The target is a fimbrial family protein from Enterobacteriaceae, or possibly one domain of it.

Target sequence: MLLEIEVSSCTGNNTNCNSVRFNFNLNTILQVNLMTCGFEDQSIDTGRFVLSRINNENYQFHHIRFDCIQGEQGELVFEPSDVEYYFEPVTIQEAGTSILKNELENSEDGAGQIGFQLSNDGTNEIQYGKSNYYSFQHPHEGSNQIPLFIRPRTYGNNVSSGQIMSRVKIVVMYN

Starting antibody Fv, with heavy (H:) and light (L:) chains each numbered sequentially: VH: EVQLQQSGPELVKPGASVKISCKASGYTFTDYQMNWMKQSPEKSLEWIGEINTLNGDTTDNQKFKAKATLTVDKSSSTAYMQLKSLTSEDSAVYYCARGLMHYWGQGTSVTVSS VL: DIVLTQSPASLAVSLGQRATISCRASESIDDDGVAMFQWYQQKPGQPPKVLIYAVSFLKSGVPARFSGSGSGTDFSLNIHPVEEDDIAMYFCQQYDDDSTTFGGGTKLEIK

The two are predicted to dock like this:
Amino acid sequence: MLLEIEVSSCTGNNTNCNSVRFNFNLNTILQVNLMTCGFEDQSIDTGRFVLSRINNENYQFHHIRFDCIQGEQGELVFEPSDVEYYFEPVTIQEAGTSILKNELENSEDGAGQIGFQLSNDGTNEIQYGKSNYYSFQHPHEGSNQIPLFIRPRTYGNNVSSGQIMSRVKIVVMYN
Amino acid sequence: EVQLQQSGPELVKPGASVKISCKASGYTFTDYQMNWMKQSPEKSLEWIGEINTLNGDTTDNQKFKAKATLTVDKSSSTAYMQLKSLTSEDSAVYYCARGLMHYWGQGTSVTVSS
Amino acid sequence: DIVLTQSPASLAVSLGQRATISCRASESIDDDGVAMFQWYQQKPGQPPKVLIYAVSFLKSGVPARFSGSGSGTDFSLNIHPVEEDDIAMYFCQQYDDDSTTFGGGTKLEIK
């Protein structure tokens, strides 16, 4: 934040004034107990699925780690805030669903038309996009975890066995 | 709204069989497995087993394998549990619950009286 | 099979105070917090209702005065402040791909 100050100097009985403007670079550092949190790239290995069970599998439970570092302290102290985040597909969604397609579908070893569906609680499928954010209350400094539930789902009628890989992005929101 | 509607109370004699239904609504029935639980009068909960609602395969608690048979009717979105050779020890409330058990039926009371 | 032992079996707490319910597993449930471990509330004549999933996460619509914690063999449900609506039975649960087991239950009453 810049503070502008105009200083006038006058000679005589204030009849000859010159003005000088100079800027002060005010580094307003108000970083008191403000935590910065972020997600590093992570991979989840779901193991194997049996084709006859694909569309009936329970969600598998996994954790996604995020790390918080406390910012340098300033002159004010604030209570820790919740972390808000949303999911954004990297792998293309099947239209009209929350299913992330298989990036390997057209590869030699890729499964045909089987991808992944995600949930935050093992019951309700994740809705993508900023308007569908999630909240983690009272994160602590260091390592924190959010749940991620994953199950395979088919998105077409030409299903075949093979490898499945999908990607999702987690975006942290600062309010 | 996800709902699991169970069949009504049963009063039966020892040695009989009963078949309890669990009708699902508010979601695609074949997207989730169905679980069955027994709650005895002491309030303890025991898992009986689960059924794959898409293909009918079951995973049973060994304790109940000879007692309970789990089936589904996909066309009516209904899961069934048959209890056979009933004794007074089978008197309990029985529940169905979907998937990871965040949604439960209202329960079915079975009373076996001599 | 993993045996879950809840304590106490019965608990009487004044309104506005803290209630703590413990659940101990007979063998370690994954130390990384990947255990599927849930807490339920059951009121008379009703089915169990999920409060906490994945050890510490509140089910949508559950008040923030409920909290869960634990790792290894020791898990707890905390209610603070206790309200009259909290009179119920409380159960812990664990499960994996092969089976699930429940704790014996804890009855919460208001003094």

Every structure and binding outcome described here is a computational prediction, not a measurement.

The first mutant carries H:Leu54Ile in CDR-H2, and predicted binding is essentially unchanged. Leucine packs against Asn56 in a target loop. Isoleucine keeps that contact and also reaches the target's Asn55, while H:Gln33 gains packing and a hydrogen bond with Asn56. The two side chains are equal in size and similarly hydrophobic, and either seems to serve. The starting design remains the baseline.

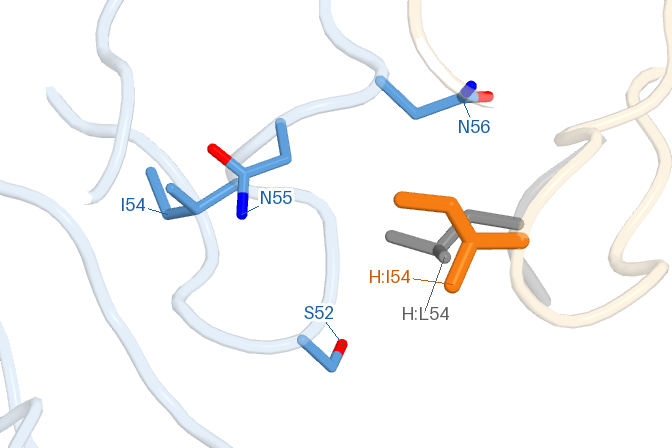
H:Leu54Ile near target Ser52, Ile54, Asn55 and Asn56, with the old side chain in gray, the new one in orange and the target's residues in blue. Here and below, any dashes link polar atoms that lie close in one sampled model; the text goes by what most predictions agree on, which may be fewer bonds.

With L:Val34Asn in CDR-L1, the mutant ranks about level with the baseline. Valine only grazes the target's Phe61, and the polar asparagine finds no consistent partner, so there is probably little to lose. Elsewhere, H:Asp57 gains a salt bridge to the target's Arg53. H:Arg98 forms a hydrogen bond to the backbone of target Thr123, while H:His102 loses its own to that residue. The substitution is not kept.

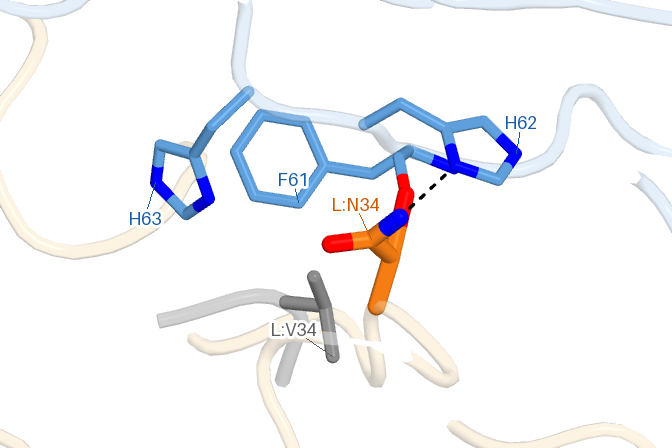
L:Val34Asn near target Phe61, His62 and His63, with the old binder overlaid on the new pose.

H:Asp31Ile, in CDR-H1, is predicted to weaken binding greatly. The aspartate forms a salt bridge with the target's Arg153 and a backbone hydrogen bond with Arg151, both on a strand. The mutant cannot be placed reliably on the target, so its contacts are unknown. A likely cause is that isoleucine removes a complementary charge and puts hydrocarbon beside a positive patch. H:Asp31 stays.

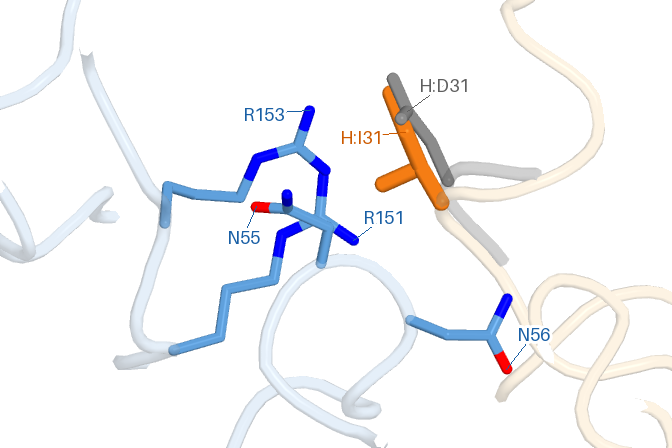
H:Asp31Ile overlaid on the earlier design's pose, with target Asn55, Asn56, Arg151 and Arg153.

In CDR-H3, H:Arg98His gives a mutant that is inferior by the score. Both side chains make only glancing contact with the target's Thr123, so direct contacts do not explain the drop. H:His102 loses its hydrogen bond to Thr123, although it also did so in L:Val34Asn without a net cost, and L:Phe57 shifts from the target's Phe136 to Phe61. The long, charged arginine may help support the shape of CDR-H3, and it is retained.

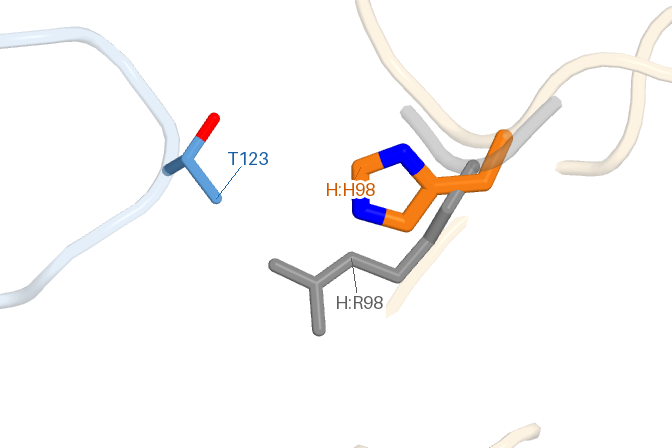
H:Arg98His beside target Thr123.

Predicted binding is stronger with H:Gln33Pro in CDR-H1. Glutamine makes a hydrogen bond to the target's Asn58, whereas proline packs against both Asn56 and Asn58. H:Glu50 now supplies a hydrogen bond to Asn58, and H:Asn52 loses one to Asn56. The compact ring may fit this target loop more closely while leaving a neighbor to satisfy its polar groups. Proline also restricts the backbone, which could steady CDR-H1. This mutant becomes the baseline.

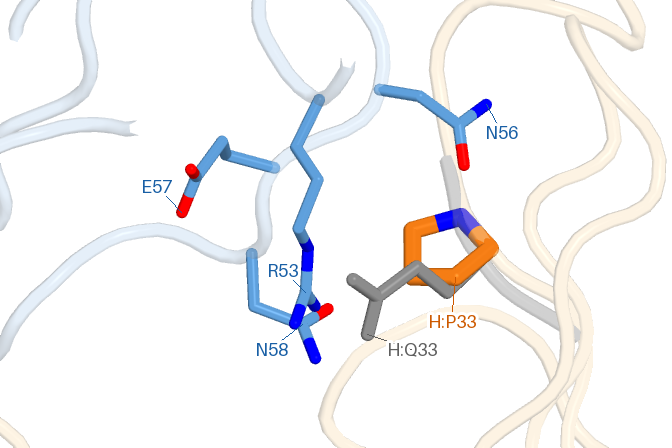
H:Gln33Pro with target Arg53, Asn56, Glu57 and Asn58.

L:Val34Tyr leaves the ranking about where it is. In the new baseline, this CDR-L1 valine rests against the target's Gln60. Tyrosine instead packs on the strand residues His63 and Gln145 and forms a hydrogen bond to the Gln145 backbone. The added contacts bring no clear gain, perhaps because accommodating a large ring and its hydroxyl costs as much as it returns. The baseline is unchanged.

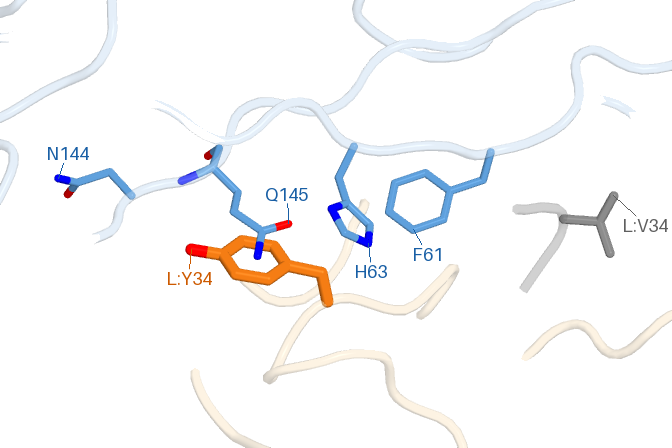
L:Val34Tyr with target Phe61, His63, Asn144 and Gln145, the old binder superimposed on the new pose.

Also in CDR-L1, L:Met36Leu is about as likely to bind as the baseline, by the model. Methionine packs against the target's Phe149, and leucine touches both Phe149 and Phe61. These aromatic rings appear to accept either medium-sized hydrophobic side chain. Methionine stays in place.

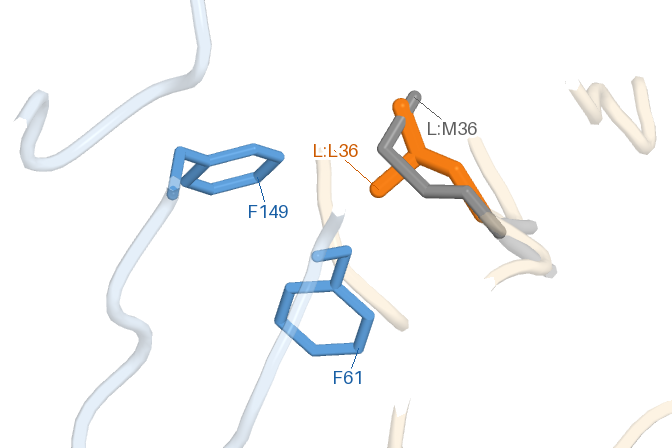
L:Met36Leu beside target Phe61 and Phe149.

H:Glu50Lys reverses a charge in CDR-H2 and makes little difference to predicted binding. Glutamate has a salt bridge to the target's Arg53 and a hydrogen bond to Asn58. Lysine gives up both and only brushes Asn58, so the contacts alone would suggest a loss. Such polar pairs may be worth little here, since water competes for both partners. This also cautions against crediting the H:Gln33Pro gain to the H:Glu50 hydrogen bond. The substitution is not carried forward.

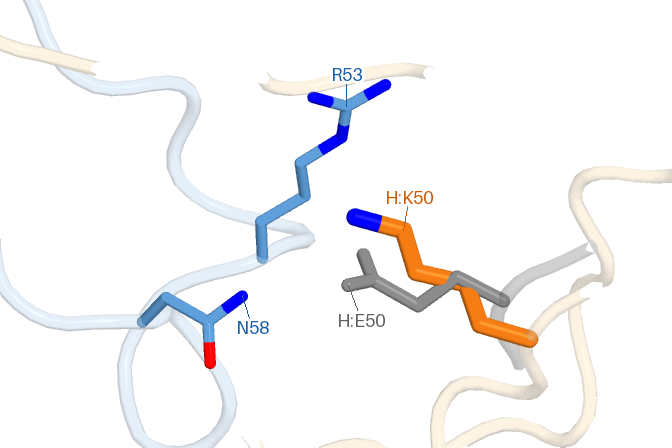
H:Glu50Lys with target Arg53 and Asn58.

The mutant with L:Tyr53Lys, at a framework position next to CDR-L2, ranks far lower. Tyrosine packs against the target's Asp121 and Phe149 and forms a hydrogen bond to the backbone of Asn120. Lysine retains none of this, making only a hydrogen bond to the Asp121 backbone. Around it, L:Lys59 loses its salt bridge to Asp121. H:Leu100 comes off the target's Gly122, and H:His102 moves from Thr123 to Gly122. The broad ring probably helps seat this target loop against both chains, which a flexible, charged side chain fails to do even with an aspartate nearby. Tyrosine is kept.

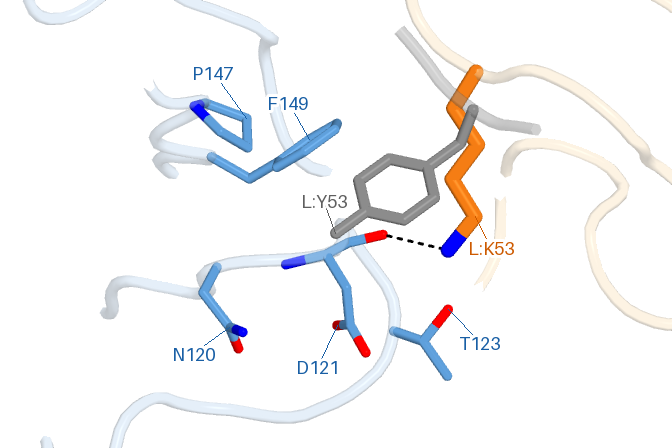
L:Tyr53Lys among target Asn120, Asp121, Thr123, Pro147 and Phe149.

For L:Asp31Thr in CDR-L1, the score shows no real change. Aspartate packs against the target's His63, while threonine makes only faint contact with His63 and Phe61. Neither that packing nor the negative charge seems to contribute much, so the baseline stands.

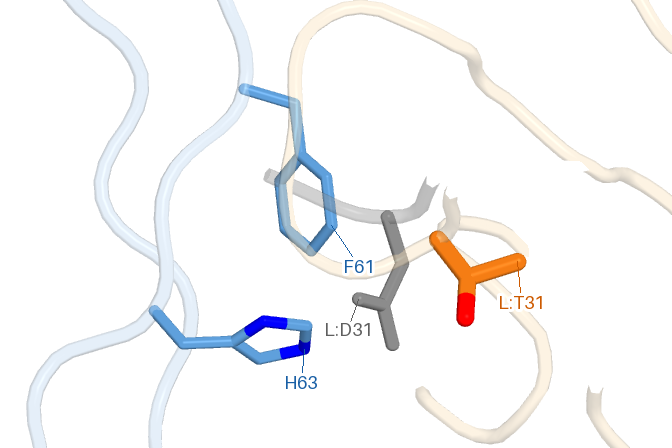
L:Asp31Thr near target Phe61 and His63.

L:Val34Ile is predicted to strengthen binding. Where valine rests on the target's Gln60, isoleucine packs across Phe61, His63, Gln145, Ile146 and Pro147. L:Ala54 moves from Phe61 to Pro147, and L:Tyr53 trades packing on Phe149 for packing on Asn120. The salt bridge from H:Asp57 to the target's Arg53 appears too, though it brought no net gain in L:Val34Asn.

Isoleucine is only one carbon larger than valine, so the wider contact probably involves a shift in pose. Since neither asparagine nor tyrosine helped, this patch of strands seems to reward a branched hydrophobic side chain of the right size. The substitution joins H:Gln33Pro in the baseline.

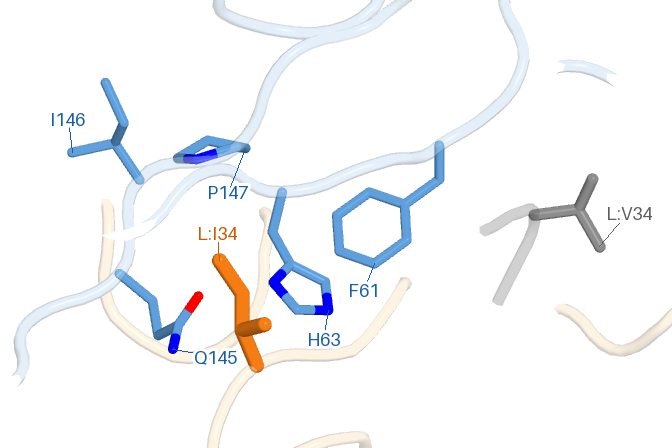
L:Val34Ile with target Phe61, His63, Gln145, Ile146 and Pro147, the old binder overlaid on the new pose.

At the neighboring position, L:Gly33Ala gives weaker predicted binding. Glycine has no lasting contact with the target, and alanine only skims Phe61 and His62. However, L:Ile34 loses its packing on Gln145 and Ile146, and H:Asp57 loses its salt bridge. H:Asn55 gains a hydrogen bond to the backbone of target Ser52, and L:Tyr53 and L:Ala54 return to Phe149 and Phe61, respectively, without making up the difference. Glycine permits backbone angles that are unfavorable for alanine, and CDR-L1 may need that freedom to position L:Ile34. Glycine remains.

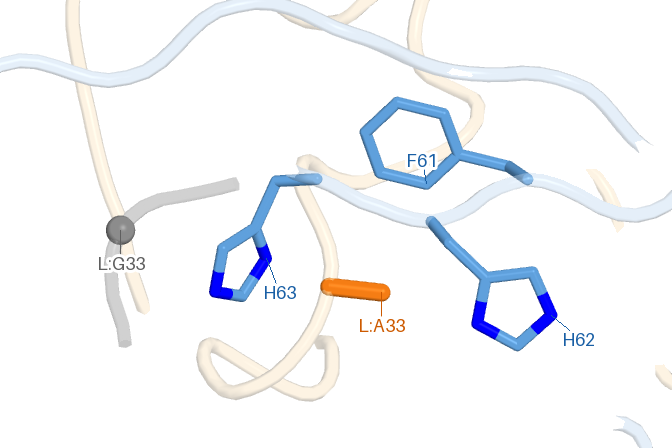
L:Gly33Ala near target Phe61, His62 and His63, with the old binder superimposed on the new pose.

By the model, L:Tyr53Ile is less likely to bind. The framework tyrosine now packs on the target's Asn120 and Asp121. Isoleucine keeps Asp121 and touches Phe149 but loses Asn120. H:His102 slips from Asp121 toward Gly122, L:Ala54 gains contact with Phe61, and the H:Asp57 salt bridge disappears. Taken with the lysine result, this suggests that hydrophobic packing does part of the job but that the loop prefers tyrosine's reach and flat ring. The substitution is dropped.

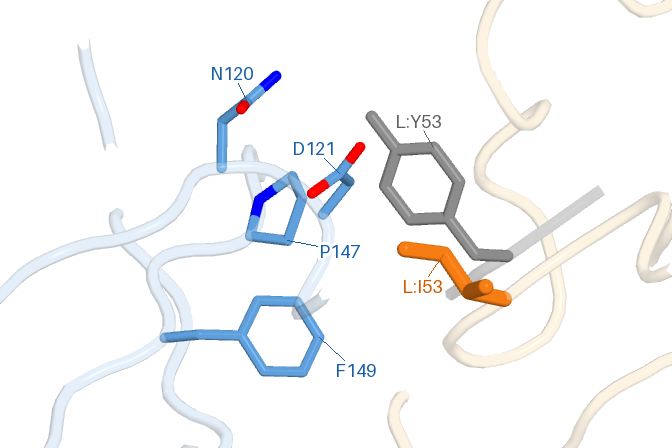
L:Tyr53Ile with target Asn120, Asp121, Pro147 and Phe149.

L:Met36Leu, now made alongside L:Ile34, again ranks about the same as the baseline. Methionine and leucine both pack against the target's Phe61 and Phe149, though L:Tyr53 loses its contact with Asn120 in the mutant. The two side chains look interchangeable on either background, and methionine is retained.

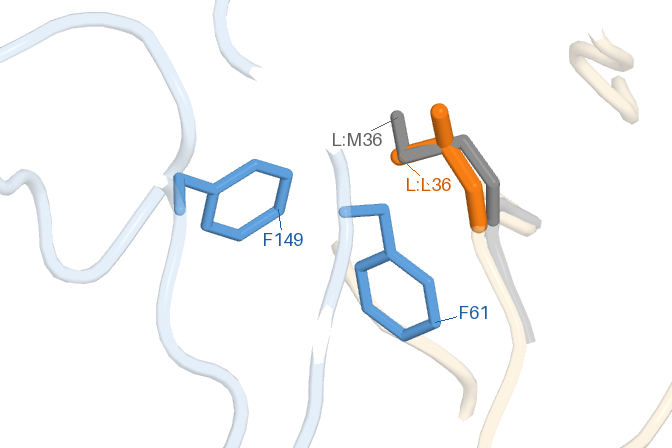
L:Met36Leu against target Phe61 and Phe149.

The best design overall carries H:Gln33Pro and L:Val34Ile. It ranks higher than the starting antibody, and its interface is predicted with confidence.

Final sequence: VH: EVQLQQSGPELVKPGASVKISCKASGYTFTDYPMNWMKQSPEKSLEWIGEINTLNGDTTDNQKFKAKATLTVDKSSSTAYMQLKSLTSEDSAVYYCARGLMHYWGQGTSVTVSS VL: DIVLTQSPASLAVSLGQRATISCRASESIDDDGIAMFQWYQQKPGQPPKVLIYAVSFLKSGVPARFSGSGSGTDFSLNIHPVEEDDIAMYFCQQYDDDSTTFGGGTKLEIK

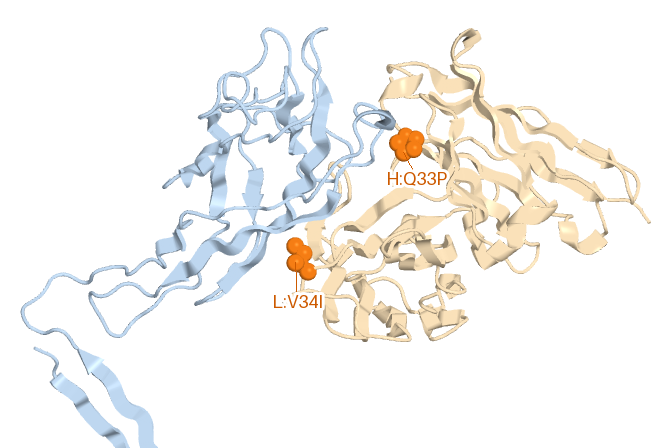
The whole final complex, with the target in pale blue, the binder in pale orange and the side chains that differ from the start as orange spheres.

For this target, the predictions favor an acidic residue at H:31 facing the target's Arg151 and Arg153, and tyrosine at L:53 against its Asn120–Thr123 loop. They also favor close nonpolar packing at two sites: proline at H:33 against the target's Asn56 and Asn58, and isoleucine at L:34 on the strands bearing Phe61 and Pro147. H:Tyr32, H:Leu100, L:Phe57 and L:Lys59 contribute to the modelled interface as well, but were not varied.

There is room for leucine or isoleucine at H:54 and methionine or leucine at L:36, and the negative charges at H:50 and L:31 appear dispensable. The predictions argue most strongly against isoleucine at H:31 and lysine at L:53. They also disfavor isoleucine at L:53 and the replacements tried for H:Arg98 and L:Gly33, residues that seem to shape the binding loops while hardly touching the target. Extra hydrogen bonds or salt bridges alone do not reliably improve predicted binding, and the gains come with compact side chains that fit the surface.